The target was a bacterial YhcG N-terminal domain-containing protein. Its binding site lay across a group of helices, where a patch of aromatic and aliphatic side chains was bordered by charged and polar ones.

Target sequence: MNMAINQSFISDIKAIIAQSRGKAIRAVDHQRTLMYWHIGKRIFEEEQEGKDRADYGTYLIKYLSEQLQPEFGSGFSVRQINHYRQFYRTFPIVHALRAQLSWTQYKLLLSVDNEDKRAISSF

The starting design was a three-helix minibinder of 69 residues: MPKTLEEAKEELFEFAKELAIKYGFDMSNPLVEKAVYNFASAFVNVFEDELDMEELKRLFKSFPDEMLQ

The predicted pose of the binder on its target:
Amino acid sequence: MNMAINQSFISDIKAIIAQSRGKAIRAVDHQRTLMYWHIGKRIFEEEQEGKDRADYGTYLIKYLSEQLQPEFGSGFSVRQINHYRQFYRTFPIVHALRAQLSWTQYKLLLSVDNEDKRAISSF
Amino acid sequence: MPKTLEEAKEELFEFAKELAIKYGFDMSNPLVEKAVYNFASAFVNVFEDELDMEELKRLFKSFPDEMLQ
């Protein structure tokens, strides 16, 4: 006697596989996001060390690309490293969206943007 | 045909605008609009064409809490 395999059983197994794969993909994306943000943070910190030189940031990014791209590839072009720097520098708007800040609080965060985000650590 | 980088920025910006409105930001203010666009644009630049738009929106909405600390 042959017993038919229930289609809902097959669907259940497929759902388990899809959910586990989705979770793994999101975990990798999470770590890539953290990596890009931390790279941007470290570049910003280095720029503060050389703030007195007019073009230090441009030099820094070019030099960093020359050092990293041979080993790590196209994700470390001048263009992409500059994107990591900009990613970190935009973190106040992410915080505001996440924290559900009032319009008044958001405006205060924007007003400190011009001088480095160091004042934001007191919010 | 794959989306251009600028098309991806415009699409993510529309999504980010909905979030900003939901959280009470006044999108009629040009400074707020620019700030929201700049962040959405930076997010697209970091990921470029690595993710489809639905995954990008999911990642954007779930931006890691560690970066807010």

Every structure and binding outcome described here came from prediction, and none was measured. A script chose the mutations, all of them in the binder, and each candidate was built on and compared with the reference, the best design up to that point.

The first candidate carried p.Phe43Met in helix 2, where the phenylalanine had rested against the target's Phe87. With this mutation applied, binding was predicted to be reduced, and the starting design remained the reference. The variant could not be placed reliably on the target. A flexible methionine may have been a poor substitute for ring-against-ring packing.

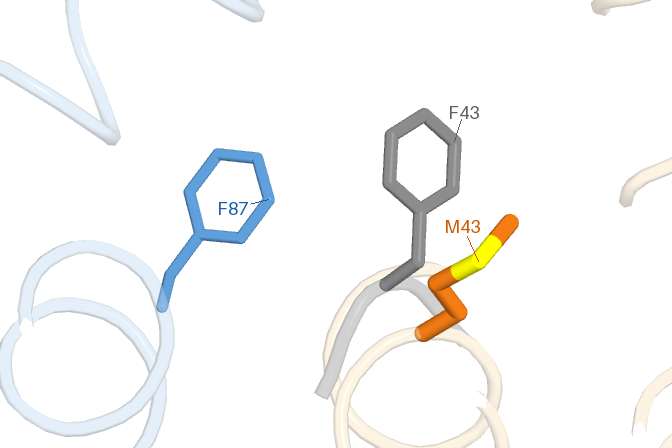
Close-up of p.Phe43Met beside target Phe87, with the variant laid onto the earlier pose, the old side chain gray, the new one orange and the target blue. Dashes in these pictures mark polar contacts in a single prediction; the text follows the consensus of the predictions, so the two can differ.

The next candidate combined p.Met53Ile and p.Pro64Val in helix 3. Met53 had no persistent target contact, while Pro64 lay against the target's His30 and Thr33. The pair gave a better predicted binder and became the reference. Neither new side chain held a steady contact, but the pose shifted. Binder Phe25 gained target Val94 and Arg98, and binder Phe39 gained target Phe91, while some packing with target Ala96, Leu97 and Trp103 was lost. Removing a proline may have let the helix settle differently, though the two mutations were never separated.

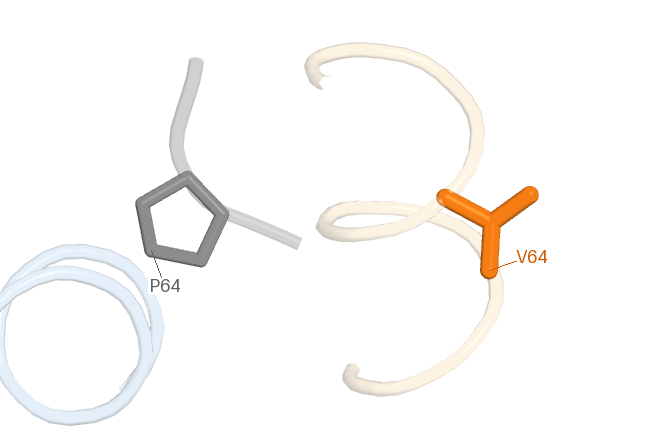
Close-up of p.Pro64Val, with the old binder laid onto the new pose and no target residue near enough to draw.

Another pair was p.Asn45Gln in helix 2 and p.Met67Val in helix 3. Asn45 had packing and a backbone hydrogen bond with target His83, and Met67 touched target Trp37 and Phe91. Against the target, this variant was predicted to perform worse than the reference. Gln45 kept the old contacts, but Val67 no longer reached target Trp37, and binder Ala42, Phe63 and Leu68 each lost some packing. The shorter valine was a plausible cause, but was not tested alone.

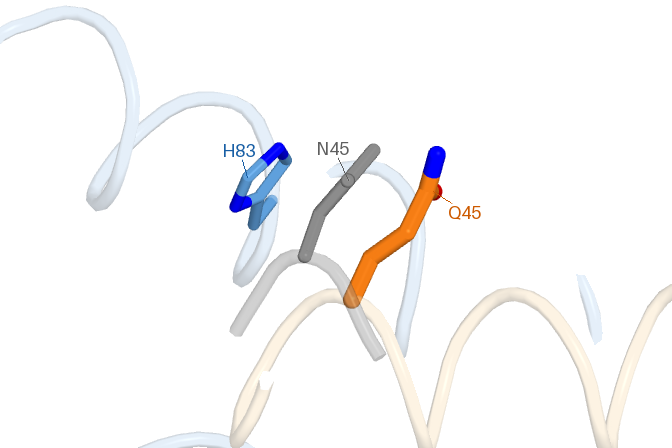
Close-up of p.Asn45Gln beside target His83.

In helix 3, Leu59 lay against the target's Asp29 and His30. Were the binder to take on p.Leu59Phe, the expected result would be weaker binding, so the leucine stayed. No dependable pose emerged. A rigid, nonpolar ring may have fitted badly against this polar stretch of the target.

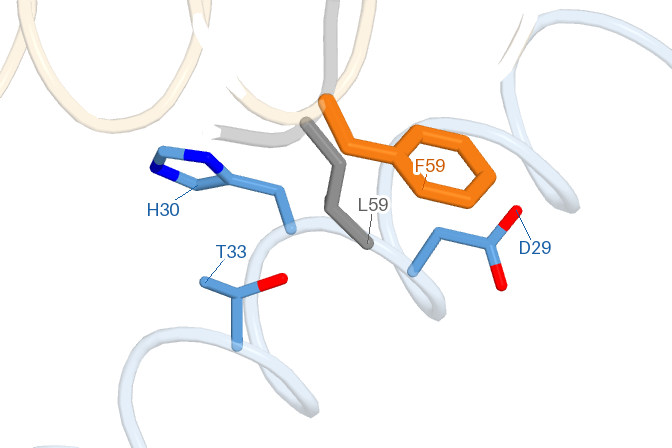
Close-up of p.Leu59Phe with target Asp29, His30 and Thr33.

The mutation p.Tyr23His changed a helix 1 residue that only grazed the target's Arg98. With it applied, predicted binding was enhanced, and the candidate became the reference. His23 formed a backbone hydrogen bond with that arginine, and binder Leu31 gained packing on target Trp103, while binder Leu59 and Glu66 lost packing on target His30. The benefit may have come from how this end of the binder settled as a whole.

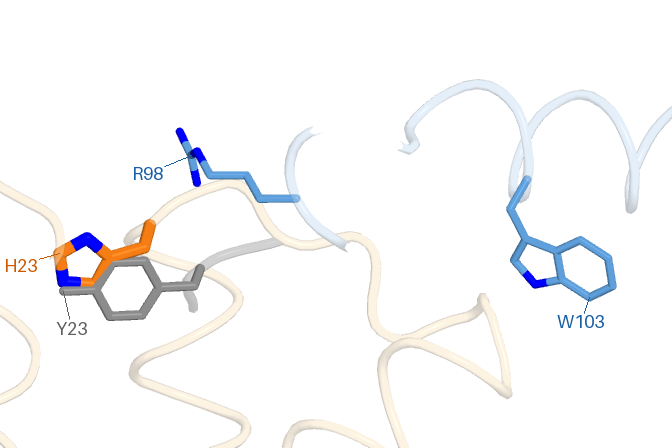
Close-up of p.Tyr23His with target Arg98 and Trp103.

Next came p.Leu59Arg, at a leucine that by then touched only the target's Asp29. This made a far better predicted binder than the reference, and it was carried forward. Arg59 kept that packing and added a salt bridge to the aspartate, despite sitting near the like charge of target Arg32. Binder Glu48 also gained packing on target Arg79 and traded its packing on target His83 for a hydrogen bond. Charge pairing probably explained the gain, since arginine offered the aspartate a partner that neither leucine nor phenylalanine could.

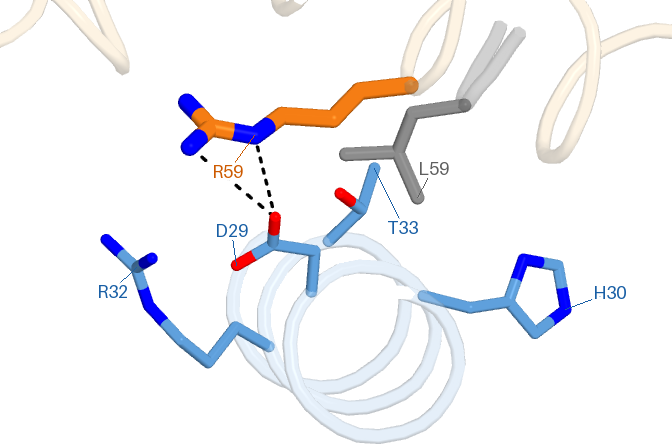
Close-up of p.Leu59Arg with target Asp29, His30, Arg32 and Thr33.

The mutation p.Phe63Ser replaced a helix 3 ring that sat among the target's Thr33, Leu34, Trp37, Phe87 and Phe91. The variant was predicted to perform far worse than the reference and was dropped. Its position on the target was uncertain. A small, polar serine presumably left this largely hydrophobic pocket unfilled.

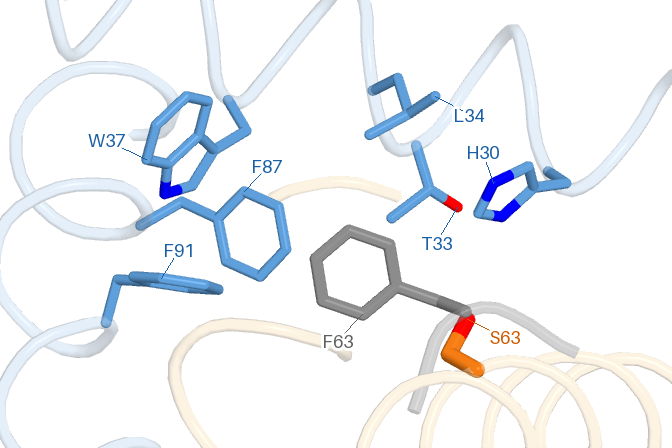
Close-up of p.Phe63Ser with target His30, Thr33, Leu34, Trp37, Phe87 and Phe91.

The following candidate paired p.Val46Ala with p.Phe63Ser. Val46, in helix 2, nestled against target Tyr36, His83, Tyr84 and Phe87 and made a backbone hydrogen bond with target Gln80, while Phe63 occupied the pocket just described. Were the binder to take on both, the computed result would be a large loss of binding, so neither was kept. Again no reliable pose was found. The serine alone had already done comparable harm, which left the effect of the alanine unknown.

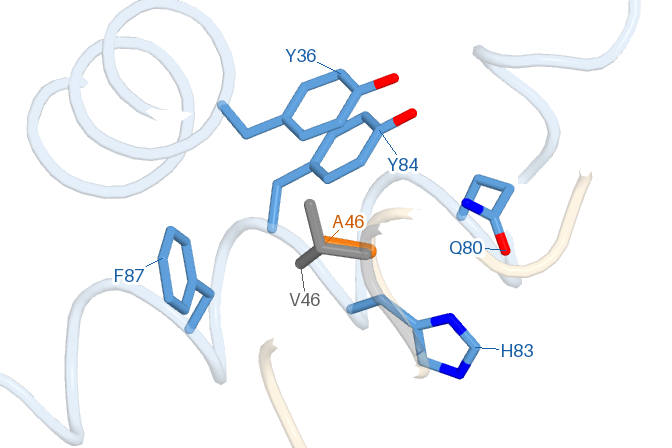
Close-up of p.Val46Ala with target Tyr36, Gln80, His83, Tyr84 and Phe87.

Binder Glu66, in helix 3, touched the target's His30 and Leu34 and hydrogen-bonded to the histidine. With p.Glu66Phe applied, predicted binding was maintained, and the reference stood. Phe66 kept both neighbours but gave up the hydrogen bond. Either that bond contributed little or the ring's packing made up for it.

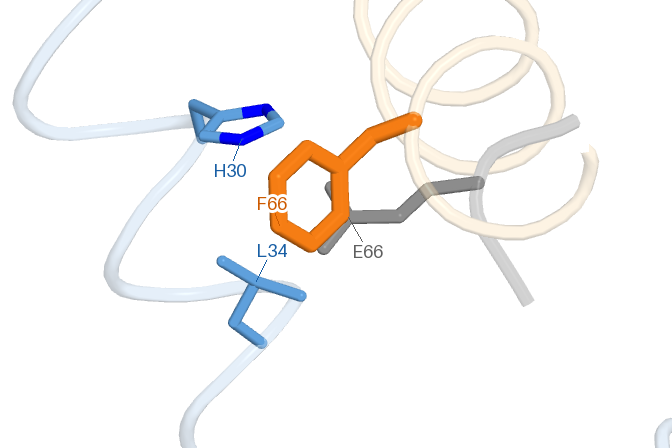
Close-up of p.Glu66Phe with target His30 and Leu34.

The mutation p.Glu48Trp fell in the loop after helix 2, where the glutamate had packing and a salt bridge with target Arg79 and a hydrogen bond to target His83. It gave a far poorer predicted binder and was discarded. Trp48 found no lasting contact, and packing on target Arg26 and Leu34 thinned elsewhere. Binder Asp49 took up a salt bridge with target Arg79, but apparently could not replace what the glutamate had supplied.

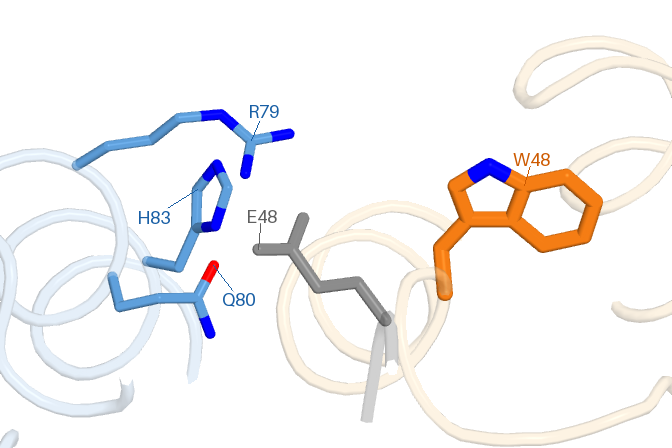
Close-up of p.Glu48Trp with target Arg79, Gln80 and His83.

Binder Asn45 at this stage simply leaned on the target's His83. The p.Asn45Glu variant was predicted to perform on par with the reference and was not adopted. Glu45 kept the packing and regained the backbone hydrogen bond, while binder Glu48 exchanged its hydrogen bond to the same histidine for packing. These small changes may have cancelled out.

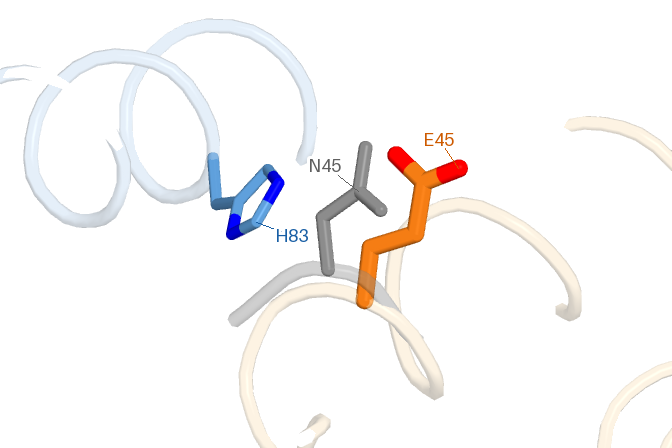
Close-up of p.Asn45Glu beside target His83.

The mutation p.Phe63Leu returned to the ring enclosed by target Thr33, Leu34, Trp37, Phe87 and Phe91. Were the binder to take it on, a large drop in binding would be expected, so the phenylalanine stayed. Leu63 reached target Thr33, Leu34 and Phe87 but missed Trp37 and Phe91, and binder His23 lost its backbone hydrogen bond. Hydrophobicity alone seemed insufficient in a pocket that probably needed the reach and flat face of a ring.

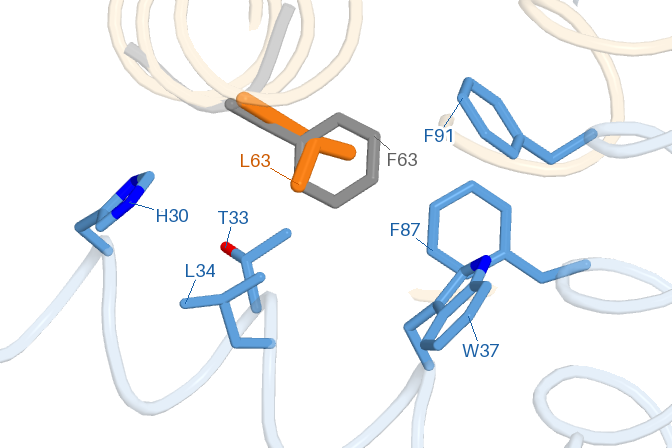
Close-up of p.Phe63Leu with target His30, Thr33, Leu34, Trp37, Phe87 and Phe91.

Next, p.Glu48Lys changed the loop glutamate that paired with target Arg79 and hydrogen-bonded to target His83. With it applied, modelled binding was reduced, and the reference was unchanged. Lys48 lay along target Arg79, Gln80 and His83 but made neither polar interaction. As with tryptophan, losing the negative charge was the likely cost, and the retained packing may have made this loss the smaller one.

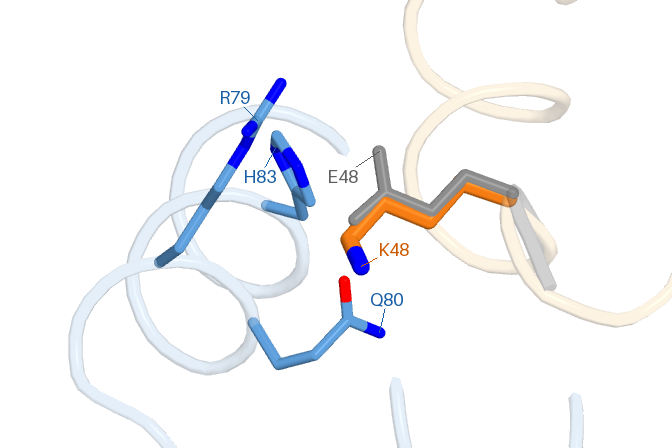
Close-up of p.Glu48Lys with target Arg79, Gln80 and His83.

Near the end of helix 3, p.Leu68Met replaced a leucine touching the target's Phe91 and His95. The resulting binder was predicted to be on par with the reference, which was retained. Met68 stayed on target Phe91, lost His95 and made a backbone hydrogen bond with Arg98. The position appeared to accept either hydrophobic side chain.

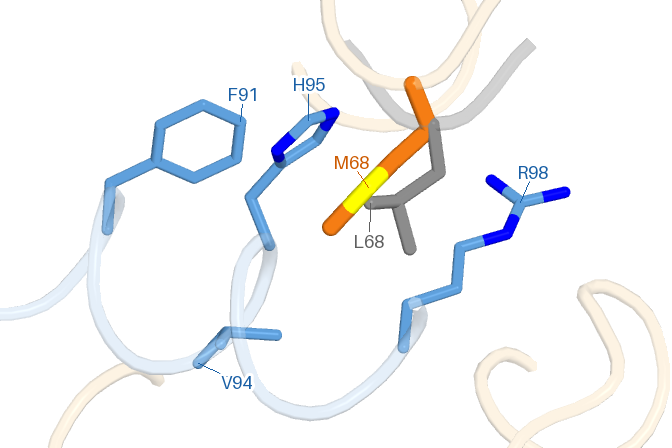
Close-up of p.Leu68Met with target Phe91, Val94, His95 and Arg98.

Then p.Glu48Gln and p.Phe63Arg were made together, changing the partner of target Arg79 and the ring beside target Trp37, Phe87 and Phe91. Against the target, the variant was computed to perform far worse than the reference and was set aside. It yielded no trustworthy pose. Neutralising a salt bridge and putting a charge into a hydrophobic pocket could each have hurt, and their shares could not be told apart.

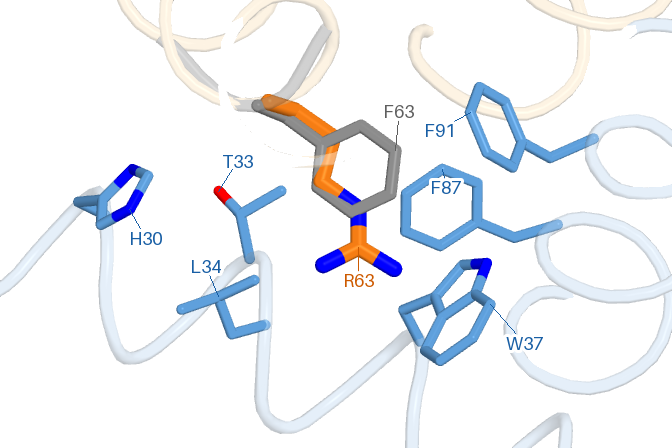
Close-up of p.Phe63Arg, with the variant laid onto the earlier pose, among target His30, Thr33, Leu34, Trp37, Phe87 and Phe91.

Binder Leu31, in helix 2, only brushed the target's Tyr106. Were the binder to take on p.Leu31Val, essentially no change in binding would be expected, and the leucine was kept. Val31 made a similarly faint contact with target Leu97, as suited a peripheral position. Binder Glu48 lost its hydrogen bond to target His83, which suggested that this bond was dispensable.

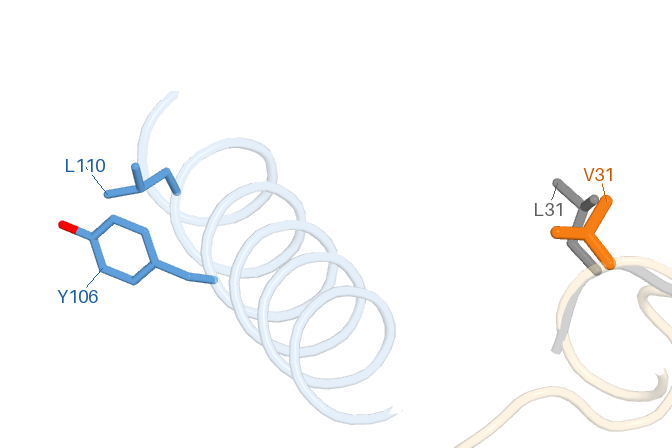
Close-up of p.Leu31Val with target Tyr106 and Leu110.

The mutation p.His23Trp replaced the helix 1 histidine that had a backbone hydrogen bond with target Arg98. With it applied, predicted binding was enhanced, and the candidate became the reference. Trp23 lost that bond and only skimmed target Arg98, Leu101 and Gln105. However, binder Phe25, Val32 and Met67 gained packing on target Leu101, Leu97 and Leu34, respectively. Since both a smaller and a larger ring had outdone tyrosine, the effect was probably indirect, acting through the seating of other residues.

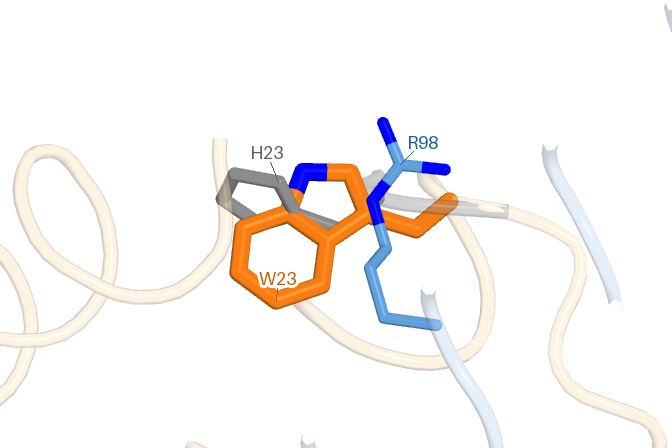
Close-up of p.His23Trp beside target Arg98.

In helix 3, p.Met67Leu changed a methionine lying against the target's Leu34, Trp37 and Phe91. It made a far poorer predicted binder than the reference and was rejected. Leu67 touched the same residues, so the contacts did not explain the loss. A branched side chain may have fitted less well than the flexible methionine.

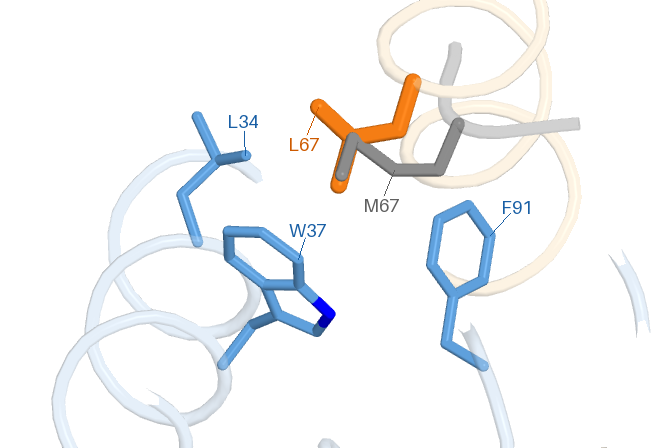
Close-up of p.Met67Leu with target Leu34, Trp37 and Phe91.

The best design overall was the reference established by p.His23Trp. It differed from the start by p.Tyr23Trp, p.Met53Ile, p.Leu59Arg and p.Pro64Val, and it was predicted to bind far better, with a confidently modelled interface.

Final sequence: MPKTLEEAKEELFEFAKELAIKWGFDMSNPLVEKAVYNFASAFVNVFEDELDIEELKRRFKSFVDEMLQ

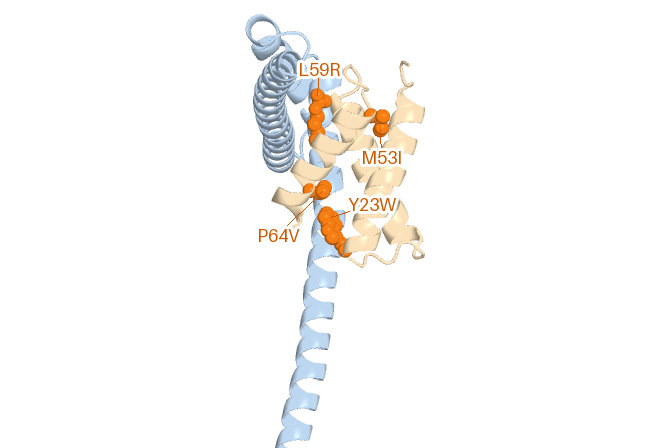
The whole final complex, with the target pale blue, the binder pale orange and the side chains that differ from the start as orange spheres.

Taken together, the predictions favored a hydrophobic centre flanked by matched charges. At the centre they preferred phenylalanine at binder position 63, reaching target Trp37 and Phe91, phenylalanine at 43 against target Phe87, and methionine at 67. Binder Phe25, Phe39 and Val46 also packed broadly, though none was mutated alone. On the flanks they favored arginine at 59 opposite target Asp29 and glutamate at 48 opposite target Arg79. Tryptophan was the best residue tried at binder position 23, and Ile53 and Val64 were favored as a pair, while positions 31, 45, 66 and 68 each tolerated the one substitution tested there alone. The predictions disfavored replacing the central phenylalanines with polar or even aliphatic side chains, putting a branched residue at 67 or phenylalanine at 59, and giving up the negative charge at 48.